Changing a nanobody against a bacterial Hpt domain protein

The target is a bacterial Hpt domain protein: MSEAVVEQIDSSLAELMDRFFSNFAKDLVKMQVVLETRDYENLSRLGHTVKGTGYGYGFRGLGDLGSKLEKAAKDADQKSCQQLINKIEWYLANVHVEFVNE

The starting nanobody, numbered sequentially along its chain: QVQLQQSGGGLVQAGGSLRLSCAASGRTSSIYKTGWFRQAPGKEREFVGGIRVNAGITTYADSVRGRFTISRDDAKATVYLQMNSLKPEDTAVYYCATSTSFKSLGSFTADDIWGQGTQVTVSS

Backbone model:
């Protein structure tokens, strides 16, 4: 994924975007900590939260990554979990938010 | 209504370190991202790295990853570029820019607010 990811987000959510990014930055730190301690149950719950919040805001790419992290954590697949956490970090830096009225 | 003041450049030997500062004043609460760019003589301006200011999410160009670090001081509304393991190829005028947009960290336009530029020269 070398290109920016464009997400079309309801303009009513514009005031929440700064908080959205700040909250997920905190979740990234938690994900990394729980992976390092091999706490796959908590990592699966974090993946589930990323999935639900991502889809709920309309960040489809983030929702997809959260779903994959939840599954990889249930399988205790450390390599996949680390790669997915890295992809979530990349996504949050490189997502291109476009506001729409729909 | 936002002004940027850059500082911290200069001459340094290869392998050395410098820290650049990008201090914002005015209505700074609407700044959502800050980016660093550089331009060597005869070359196009290139992205160095950026930060989502309040979230602390950063990204870096591949040429500087692992050597440069972006941080912030919320109390001073200032973003820093810590440059370690400097190479002669890092010689350039460095610019910071701020934006009110939620586009990607490398996405800045001429209509965003740009600092005045700071010369960094790395000698062998």
């Amino acid at each position: 994924m070398s290109e920016a990811v464009v997400e079309q987000i309801d303009s009513s959510l514009a005031e929440l975007m700064d908080r959205f990014f700040s909250n997920f930055a905190k979740d990234l730190v938690k994900m990394q900590v729980v992976l390092e301690t091999r706490d796959y149950e908590n990592l699966s719950r974090l993946g589930h939260t990323v999935k639900g919040t991502g889809y709920g805001y309309g960040f489809r790419g983030l929702g997809d990554l959260g779903s994959k992290l939840e599954k990889a954590a249930k399988d205790a697949d450390q390599k996949s979990c680390q790669q997915l956490i890295n992809k979530i970090e990349w996504y949050l830096a490189n997502v291109h938010v476009e506001f729409v009225n729909e | 209504q936002v002004q940027l003041q850059q500082s911290g450049g200069g001459l340094v030997q290869a392998g050395g370190s410098l820290r650049l500062s990008c201090a914002a004043s005015g209505r700074t609460s609407s700044i959502y991202k800050t980016g660093w760019f550089r331009q060597a003589p005869g070359k196009e301006r290139e992205f160095v790295g950026g930060i989502r200011v309040n979230a602390g999410i950063t990204t870096y160009a591949d040429s500087v990853r692992g050597r440069f670090t972006i941080s912030r001081d919320d109390a001073k509304a200032t973003v820093y570029l810590q440059m370690n393991s400097l190479k002669p190829e890092d010689t350039a005028v460095y610019y910071c820019a701020t934006s009110t947009s939620f586009k990607s960290l490398g996405s800045f336009t001429a209509d965003d607010i740009w600092g005045q530029g700071t010369q960094v020269t790395v000698s062998s």

Every structure and effect described here comes from a computer model's prediction of the interface, not from measurement.

What happens with Arg52→Val, in the nanobody's CDR2 loop? Computed binding goes down sharply. Arg52 lies against the target's Phe21 and hydrogen bonds to the backbone of its Leu92, Ala93 and Val95, where a helix gives way to a strand. Valine is short and has no side-chain donors, so it probably cannot replace that anchor. The model finds no reliable placement for this design, and Arg52 stays.

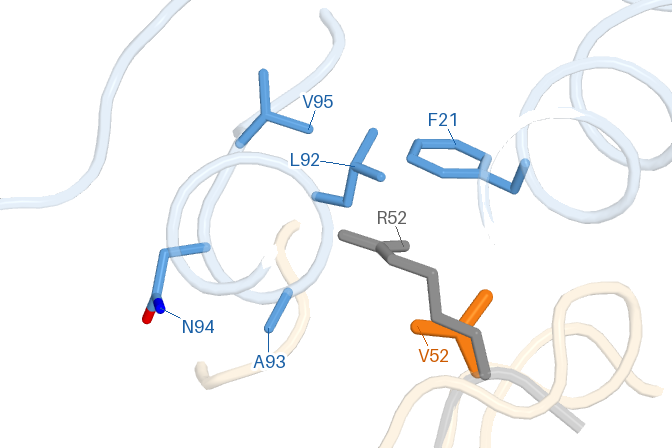
Arg52→Val overlaid on the earlier pose near the target's Phe21 and Leu92 to Val95, with the old side chain gray, the new one orange and target residues blue. The close-ups each come from a single predicted structure, whose polar contacts are dashed; the discussion ignores those that don't recur across predictions.

How does Ser104→Gly, in CDR3, fare? Computed binding goes up. Serine rests against the target's Asn94, while backbone hydrogen bonds link it to Val95 and His96. Glycine gives up the Asn94 contact but keeps both bonds. The backbone seems to be what matters here, and removing the side chain may let it settle more comfortably. This becomes the best design so far, and Gly104 is carried forward.

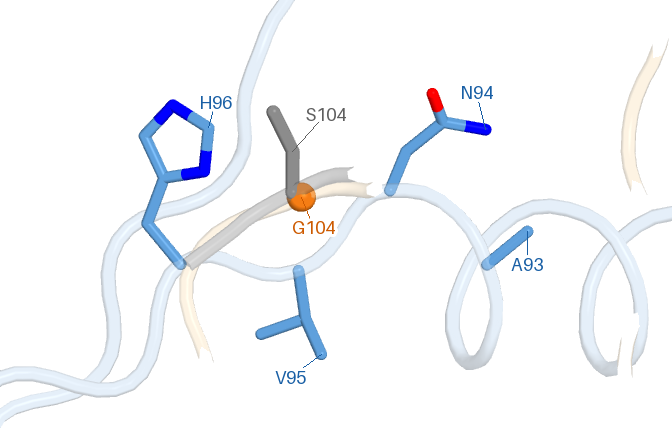
Ser104→Gly beside the target's Asn94, Val95 and His96.

Does Tyr32→Phe, in CDR1, make a difference? It brings computed binding down a long way. Tyrosine sits against the target's Asp18, and phenylalanine touches both Asp18 and Phe21, so the contacts alone do not explain the drop. One possibility is that a ring without its polar hydroxyl is a poor neighbor for the charged aspartate. Tyr32 is kept.

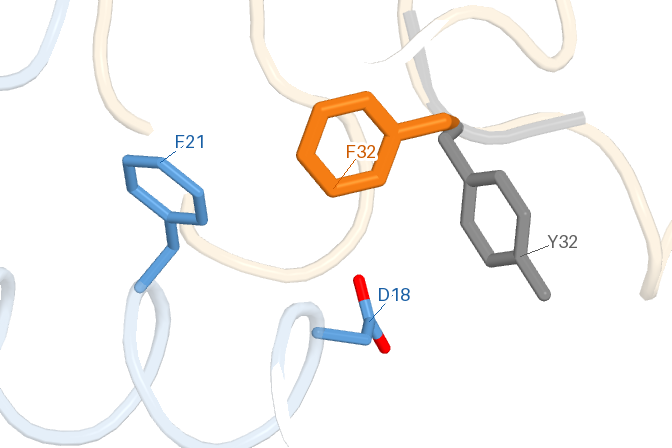
Tyr32→Phe with the target's Asp18 and Phe21.

What about Phe102→Tyr, in CDR3? Computed binding goes down steeply. Phe102 nestles between a target helix, at Met17, Asp18 and Phe21, and the target strand, at Val97 and Phe99. Its backbone also hydrogen bonds to that of Val97. Tyrosine keeps the bond and the contacts with Met17, Val97 and Phe99, but loses Asp18 and Phe21. This largely hydrophobic site appears to have little room for a hydroxyl, and the change is dropped.

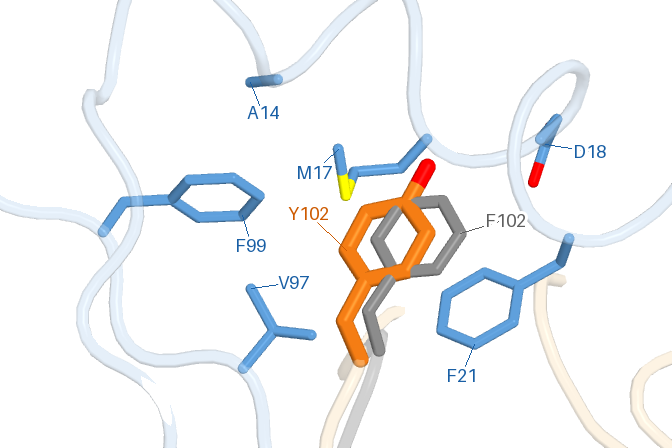
Phe102→Tyr among the target's Met17, Asp18, Phe21, Val97 and Phe99.

Where does Asn54→Asp, in CDR2, lead? Computed binding goes down by a large margin. Asn54 touches the target's Asp18 and hydrogen bonds to it. Aspartate has nearly the same shape, but it replaces an amide that can donate a hydrogen bond with a negative charge, which would be expected to repel Asp18. No dependable pose emerges, and the asparagine remains.

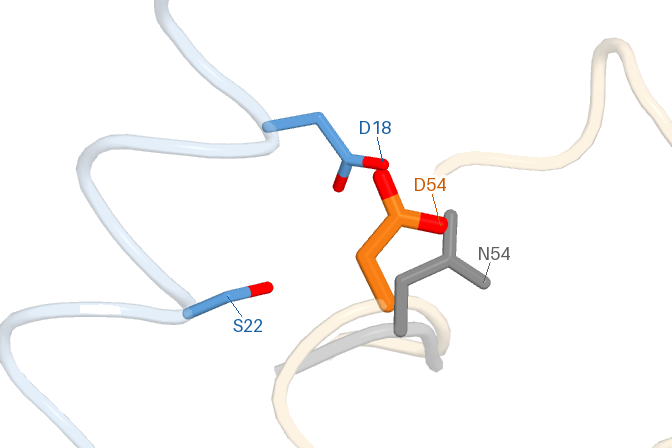
Asn54→Asp overlaid on the earlier pose, near the target's Asp18 and Ser22.

What does Gly104→Asp do in CDR3? It sends computed binding far down. The nanobody adopts a different pose, in which the glycine's backbone bonds to the target's Val95 and His96 are gone and the aspartate only grazes the target's Asp18 and Ser22. A charged side chain is probably hard to fit where the two backbones run so close together. The best design so far keeps its glycine.

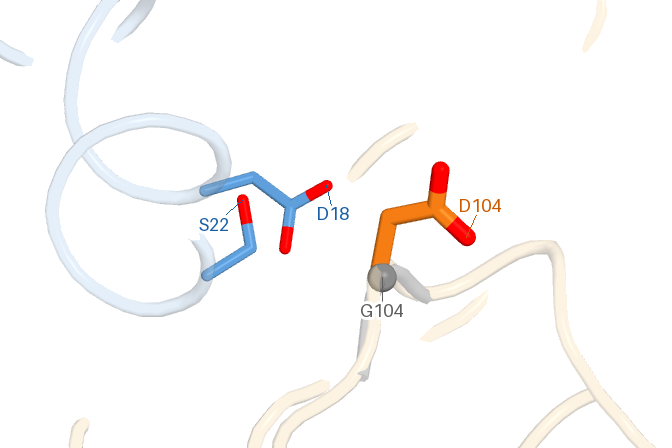
Gly104→Asp near the target's Asp18 and Ser22, with the earlier nanobody overlaid on the new pose.

How does the design respond to Ile57→Trp, in CDR2? Computed binding goes down heavily. Isoleucine covers a hydrophobic patch formed by the target's Phe21 and Ala25 on one helix and Leu92 and Ala93 on another. Tryptophan is hydrophobic too, but its double ring is probably too large for that space. The model cannot place this design with confidence, so Ile57 stays.

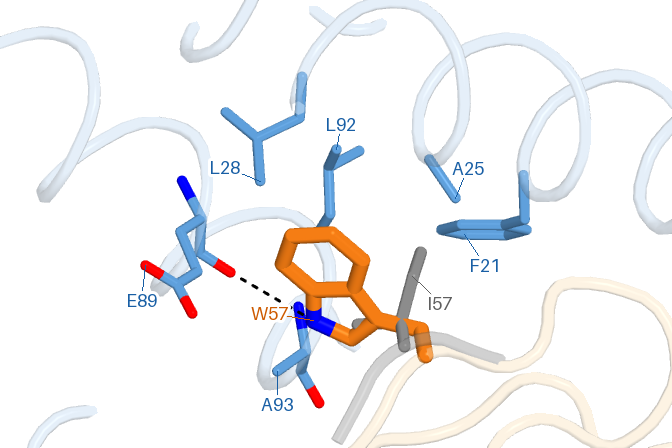
Ile57→Trp with the target's Phe21, Ala25, Leu92 and Ala93.

What comes of Lys103→Tyr, in CDR3? Computed binding goes up. In the best design so far, the lysine leans on the target's His96 and forms a salt bridge with Glu98. Tyrosine lies along His96, Val97 and Glu98, and makes a hydrogen bond to Glu98 in place of the salt bridge. A flat ring that covers more of the strand while keeping a polar link seems to be worth more than the positive charge. Tyr103 joins Gly104 in the best design so far.

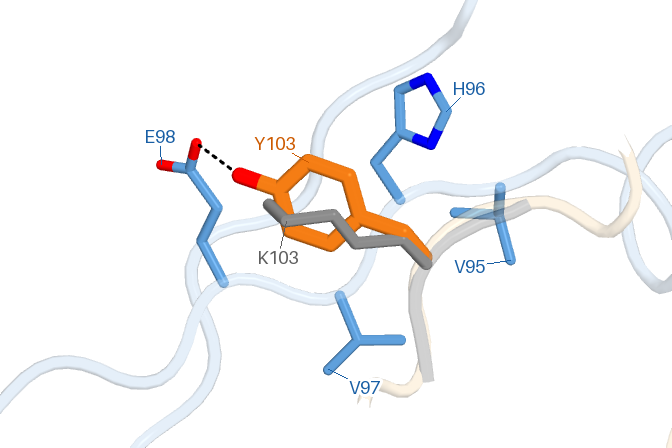
Lys103→Tyr along the target's His96, Val97 and Glu98.

And Ile57→Met, in CDR2? Here computed binding goes down greatly. Methionine still reaches the target's Phe21, Ala25 and Leu92, but misses Ala93. Other contacts shift too: the nanobody's Tyr32 now touches the target's Phe21, its Phe102 loses the target's Asp18 and Phe21, and its Tyr103 loses the target's Val97. Together with the tryptophan result, this suggests that isoleucine's compact, branched shape helps seat the whole interface, and that being hydrophobic is not enough. The change is discarded.

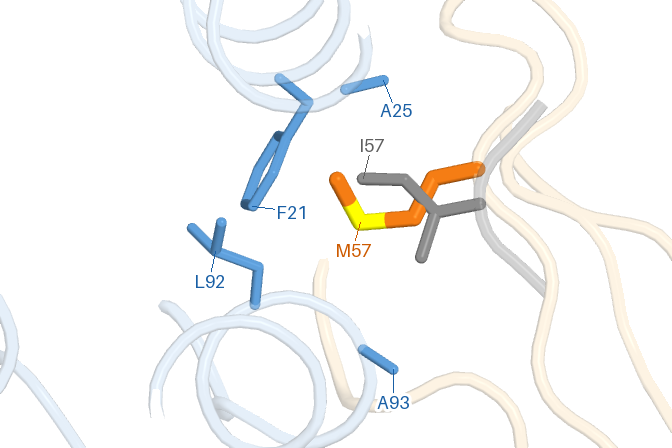
Ile57→Met with the target's Phe21, Ala25, Leu92 and Ala93.

What is the effect of Arg52→Gly, in CDR2? Computed binding goes down drastically, and the model offers no trustworthy pose. With no side chain, the position has nothing to lay against the target's Phe21 and nothing to reach the backbone of Leu92, Ala93 and Val95. As with valine, losing the arginine's reach and donors is the likely cause. Arg52 is retained.

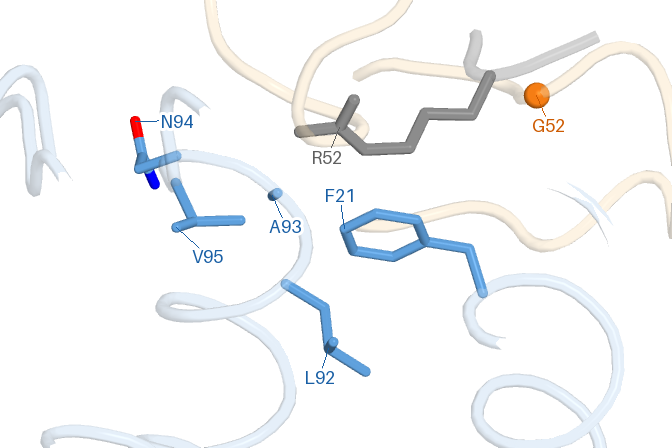
Arg52→Gly near the target's Phe21 and Leu92 to Val95.

How does Arg52→Tyr compare with the best design so far? Its computed binding goes down sharply, with no convincing placement on the target. A tyrosine ring could in principle lie against the target's Phe21, but one hydroxyl is a poor substitute for a guanidinium group bonded to the backbone of three residues. Since valine, glycine and tyrosine all fare badly, the site seems to depend on arginine's flexible length and several donors, and the arginine stays.

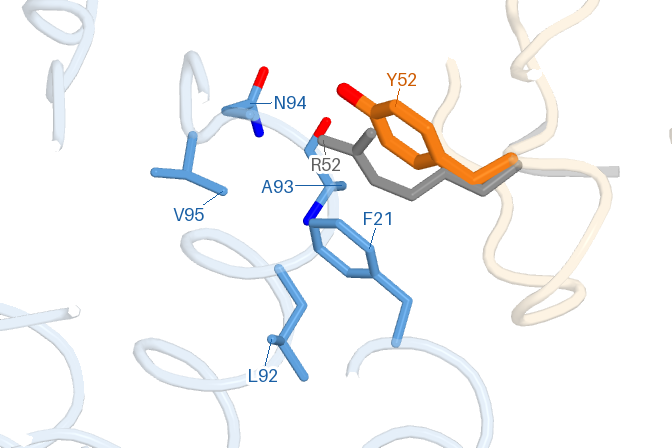
Arg52→Tyr overlaid on the earlier pose, near the target's Phe21 and Leu92 to Val95.

What follows from Tyr32→His, in CDR1? Computed binding goes up. Where tyrosine simply rests against the target's Asp18, the smaller histidine ring hydrogen bonds to it. The three residues seen here fall in a sensible order, with nonpolar phenylalanine lowest, tyrosine in between and histidine highest, which suggests that Asp18 favors a well-placed polar partner. The best design so far now carries His32, Tyr103 and Gly104.

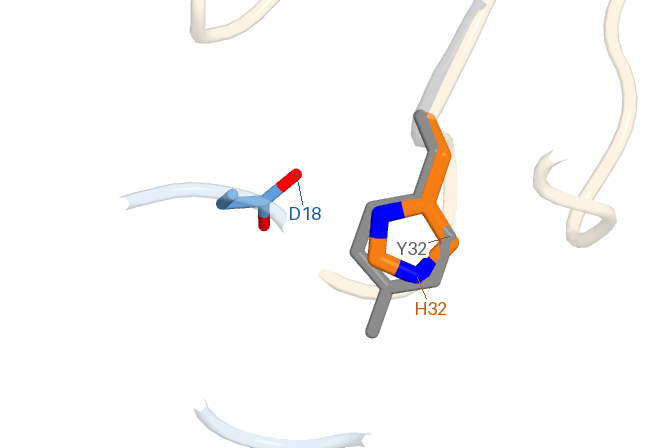
Tyr32→His beside the target's Asp18.

What happens with Phe102→Thr, in CDR3? Computed binding goes down a long way, and the pose becomes uncertain. Threonine is small and partly polar, so it is unlikely to span the target's Met17, Asp18, Phe21, Val97 and Phe99 as the phenyl ring does. Taken with the tyrosine result, this points to a site that needs filling with a ring free of polar groups. Phe102 remains.

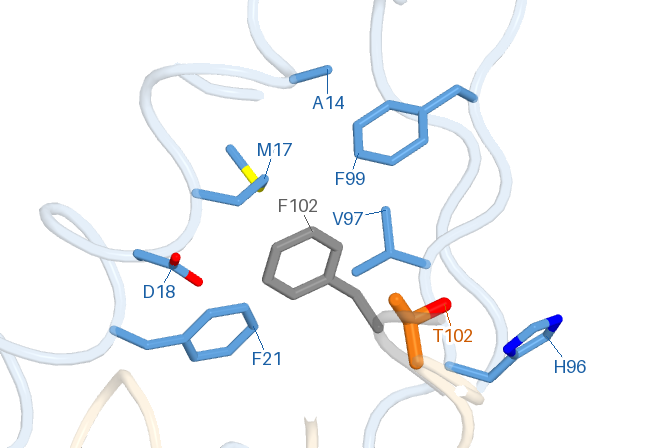
Phe102→Thr among the target's Met17, Asp18, Phe21, Val97 and Phe99.

How does Gly104→Tyr, in CDR3, turn out? Computed binding goes down steeply. The ring finds contacts with the target's Ala4, Asn94 and His96, but the backbone hydrogen bonds to Val95 and His96 disappear. The nanobody's Tyr103 also loses its contact with the target's Val97 and its bond to Glu98, and the nanobody's Ala55 comes away from the target's Ser22. The bulk probably pries the loop off the strand. Serine, aspartate and tyrosine all trail glycine, which is kept.

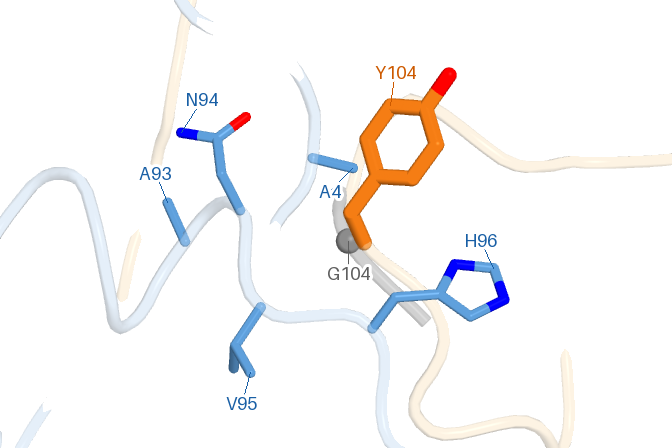
Gly104→Tyr with the target's Ala4, Asn94, Val95 and His96.

What does Ser107→Ala, further along CDR3, bring? Computed binding is essentially unchanged. Both serine and alanine only brush the target's His96, so the hydroxyl appears to contribute little at this edge of the interface. With nothing gained, the best design so far keeps Ser107.

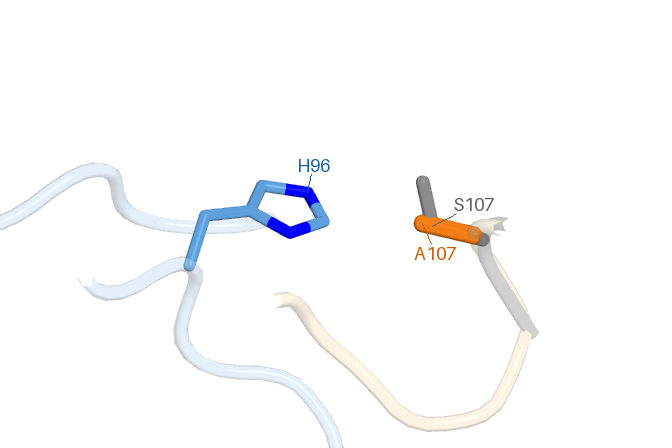
Ser107→Ala near the target's His96.

Where does Leu105→Tyr, in CDR3, leave the design? Computed binding goes down by a wide margin. Leucine sits against the target's Ala93, and the two share a backbone hydrogen bond. A longer, more rigid aromatic side chain may disturb that close approach, although the model gives no firm pose in which to check this. Leu105 stays.

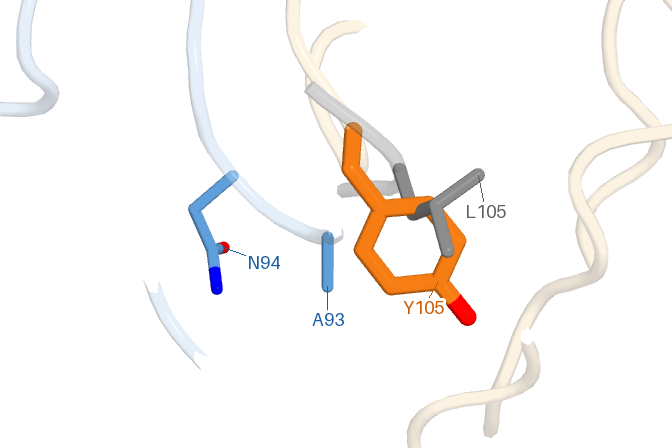
Leu105→Tyr overlaid on the earlier pose, near the target's Ala93 and Asn94.

What about Asn54→Arg, in CDR2? Computed binding holds about level. Arginine still touches the target's Asp18, and a salt bridge replaces the asparagine's hydrogen bond. The position thus seems to accept a neutral or a positive donor, though not the negative aspartate. The added charge brings no clear benefit, perhaps because a long, flexible side chain is costly to hold in place, and Asn54 is kept.

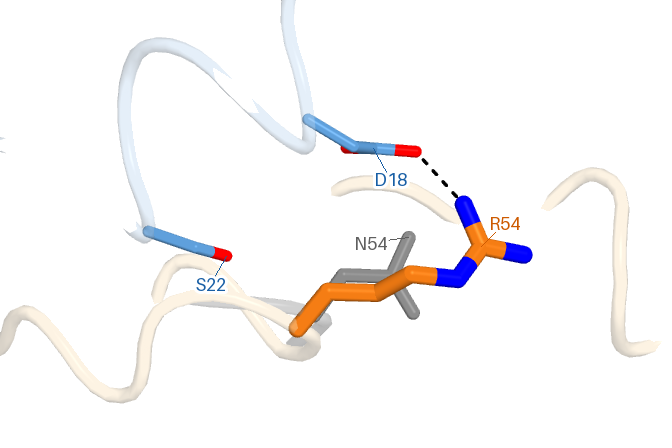
Asn54→Arg near the target's Asp18 and Ser22.

The best design overall combines Tyr32→His, Lys103→Tyr and Ser104→Gly. Its computed binding is far above that of the starting nanobody, and its interface is predicted with confidence.

Its sequence is: QVQLQQSGGGLVQAGGSLRLSCAASGRTSSIHKTGWFRQAPGKEREFVGGIRVNAGITTYADSVRGRFTISRDDAKATVYLQMNSLKPEDTAVYYCATSTSFYGLGSFTADDIWGQGTQVTVSS

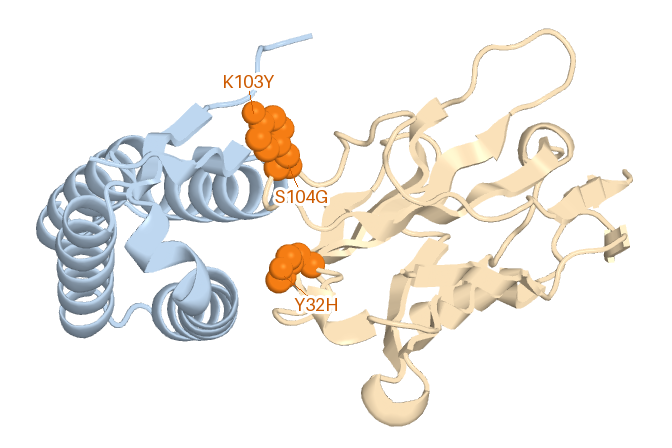
The final complex, with the target pale blue, the nanobody pale orange and the side chains that differ from the start as orange spheres.

Against this target, the predictions favor a nanobody that holds the hydrophobic surface around the target's Phe21 with closely fitting side chains. That means phenylalanine at nanobody position 102, between the helix and the strand, and isoleucine at 57, with Ala55 and Thr59 adding nearby contacts. Arginine at 52 ties this region to the target's backbone at Leu92, Ala93 and Val95. The target's Asp18 is best met by hydrogen bond donors: histidine at nanobody position 32, and asparagine or arginine at 54.

Along the target's stretch from Ala93 to Glu98, the predictions favor close backbone pairing with CDR3, using glycine at nanobody position 104 and leucine at 105, while tyrosine at 103 covers the strand and bonds to the target's Glu98. Nanobody position 107 takes serine or alanine equally well. The predictions argue against replacing Arg52, putting a negative charge at 54 or a nonpolar ring at 32, adding bulk or charge at 104, enlarging 105, and altering the shapes at 57 and 102, even with residues that look chemically similar.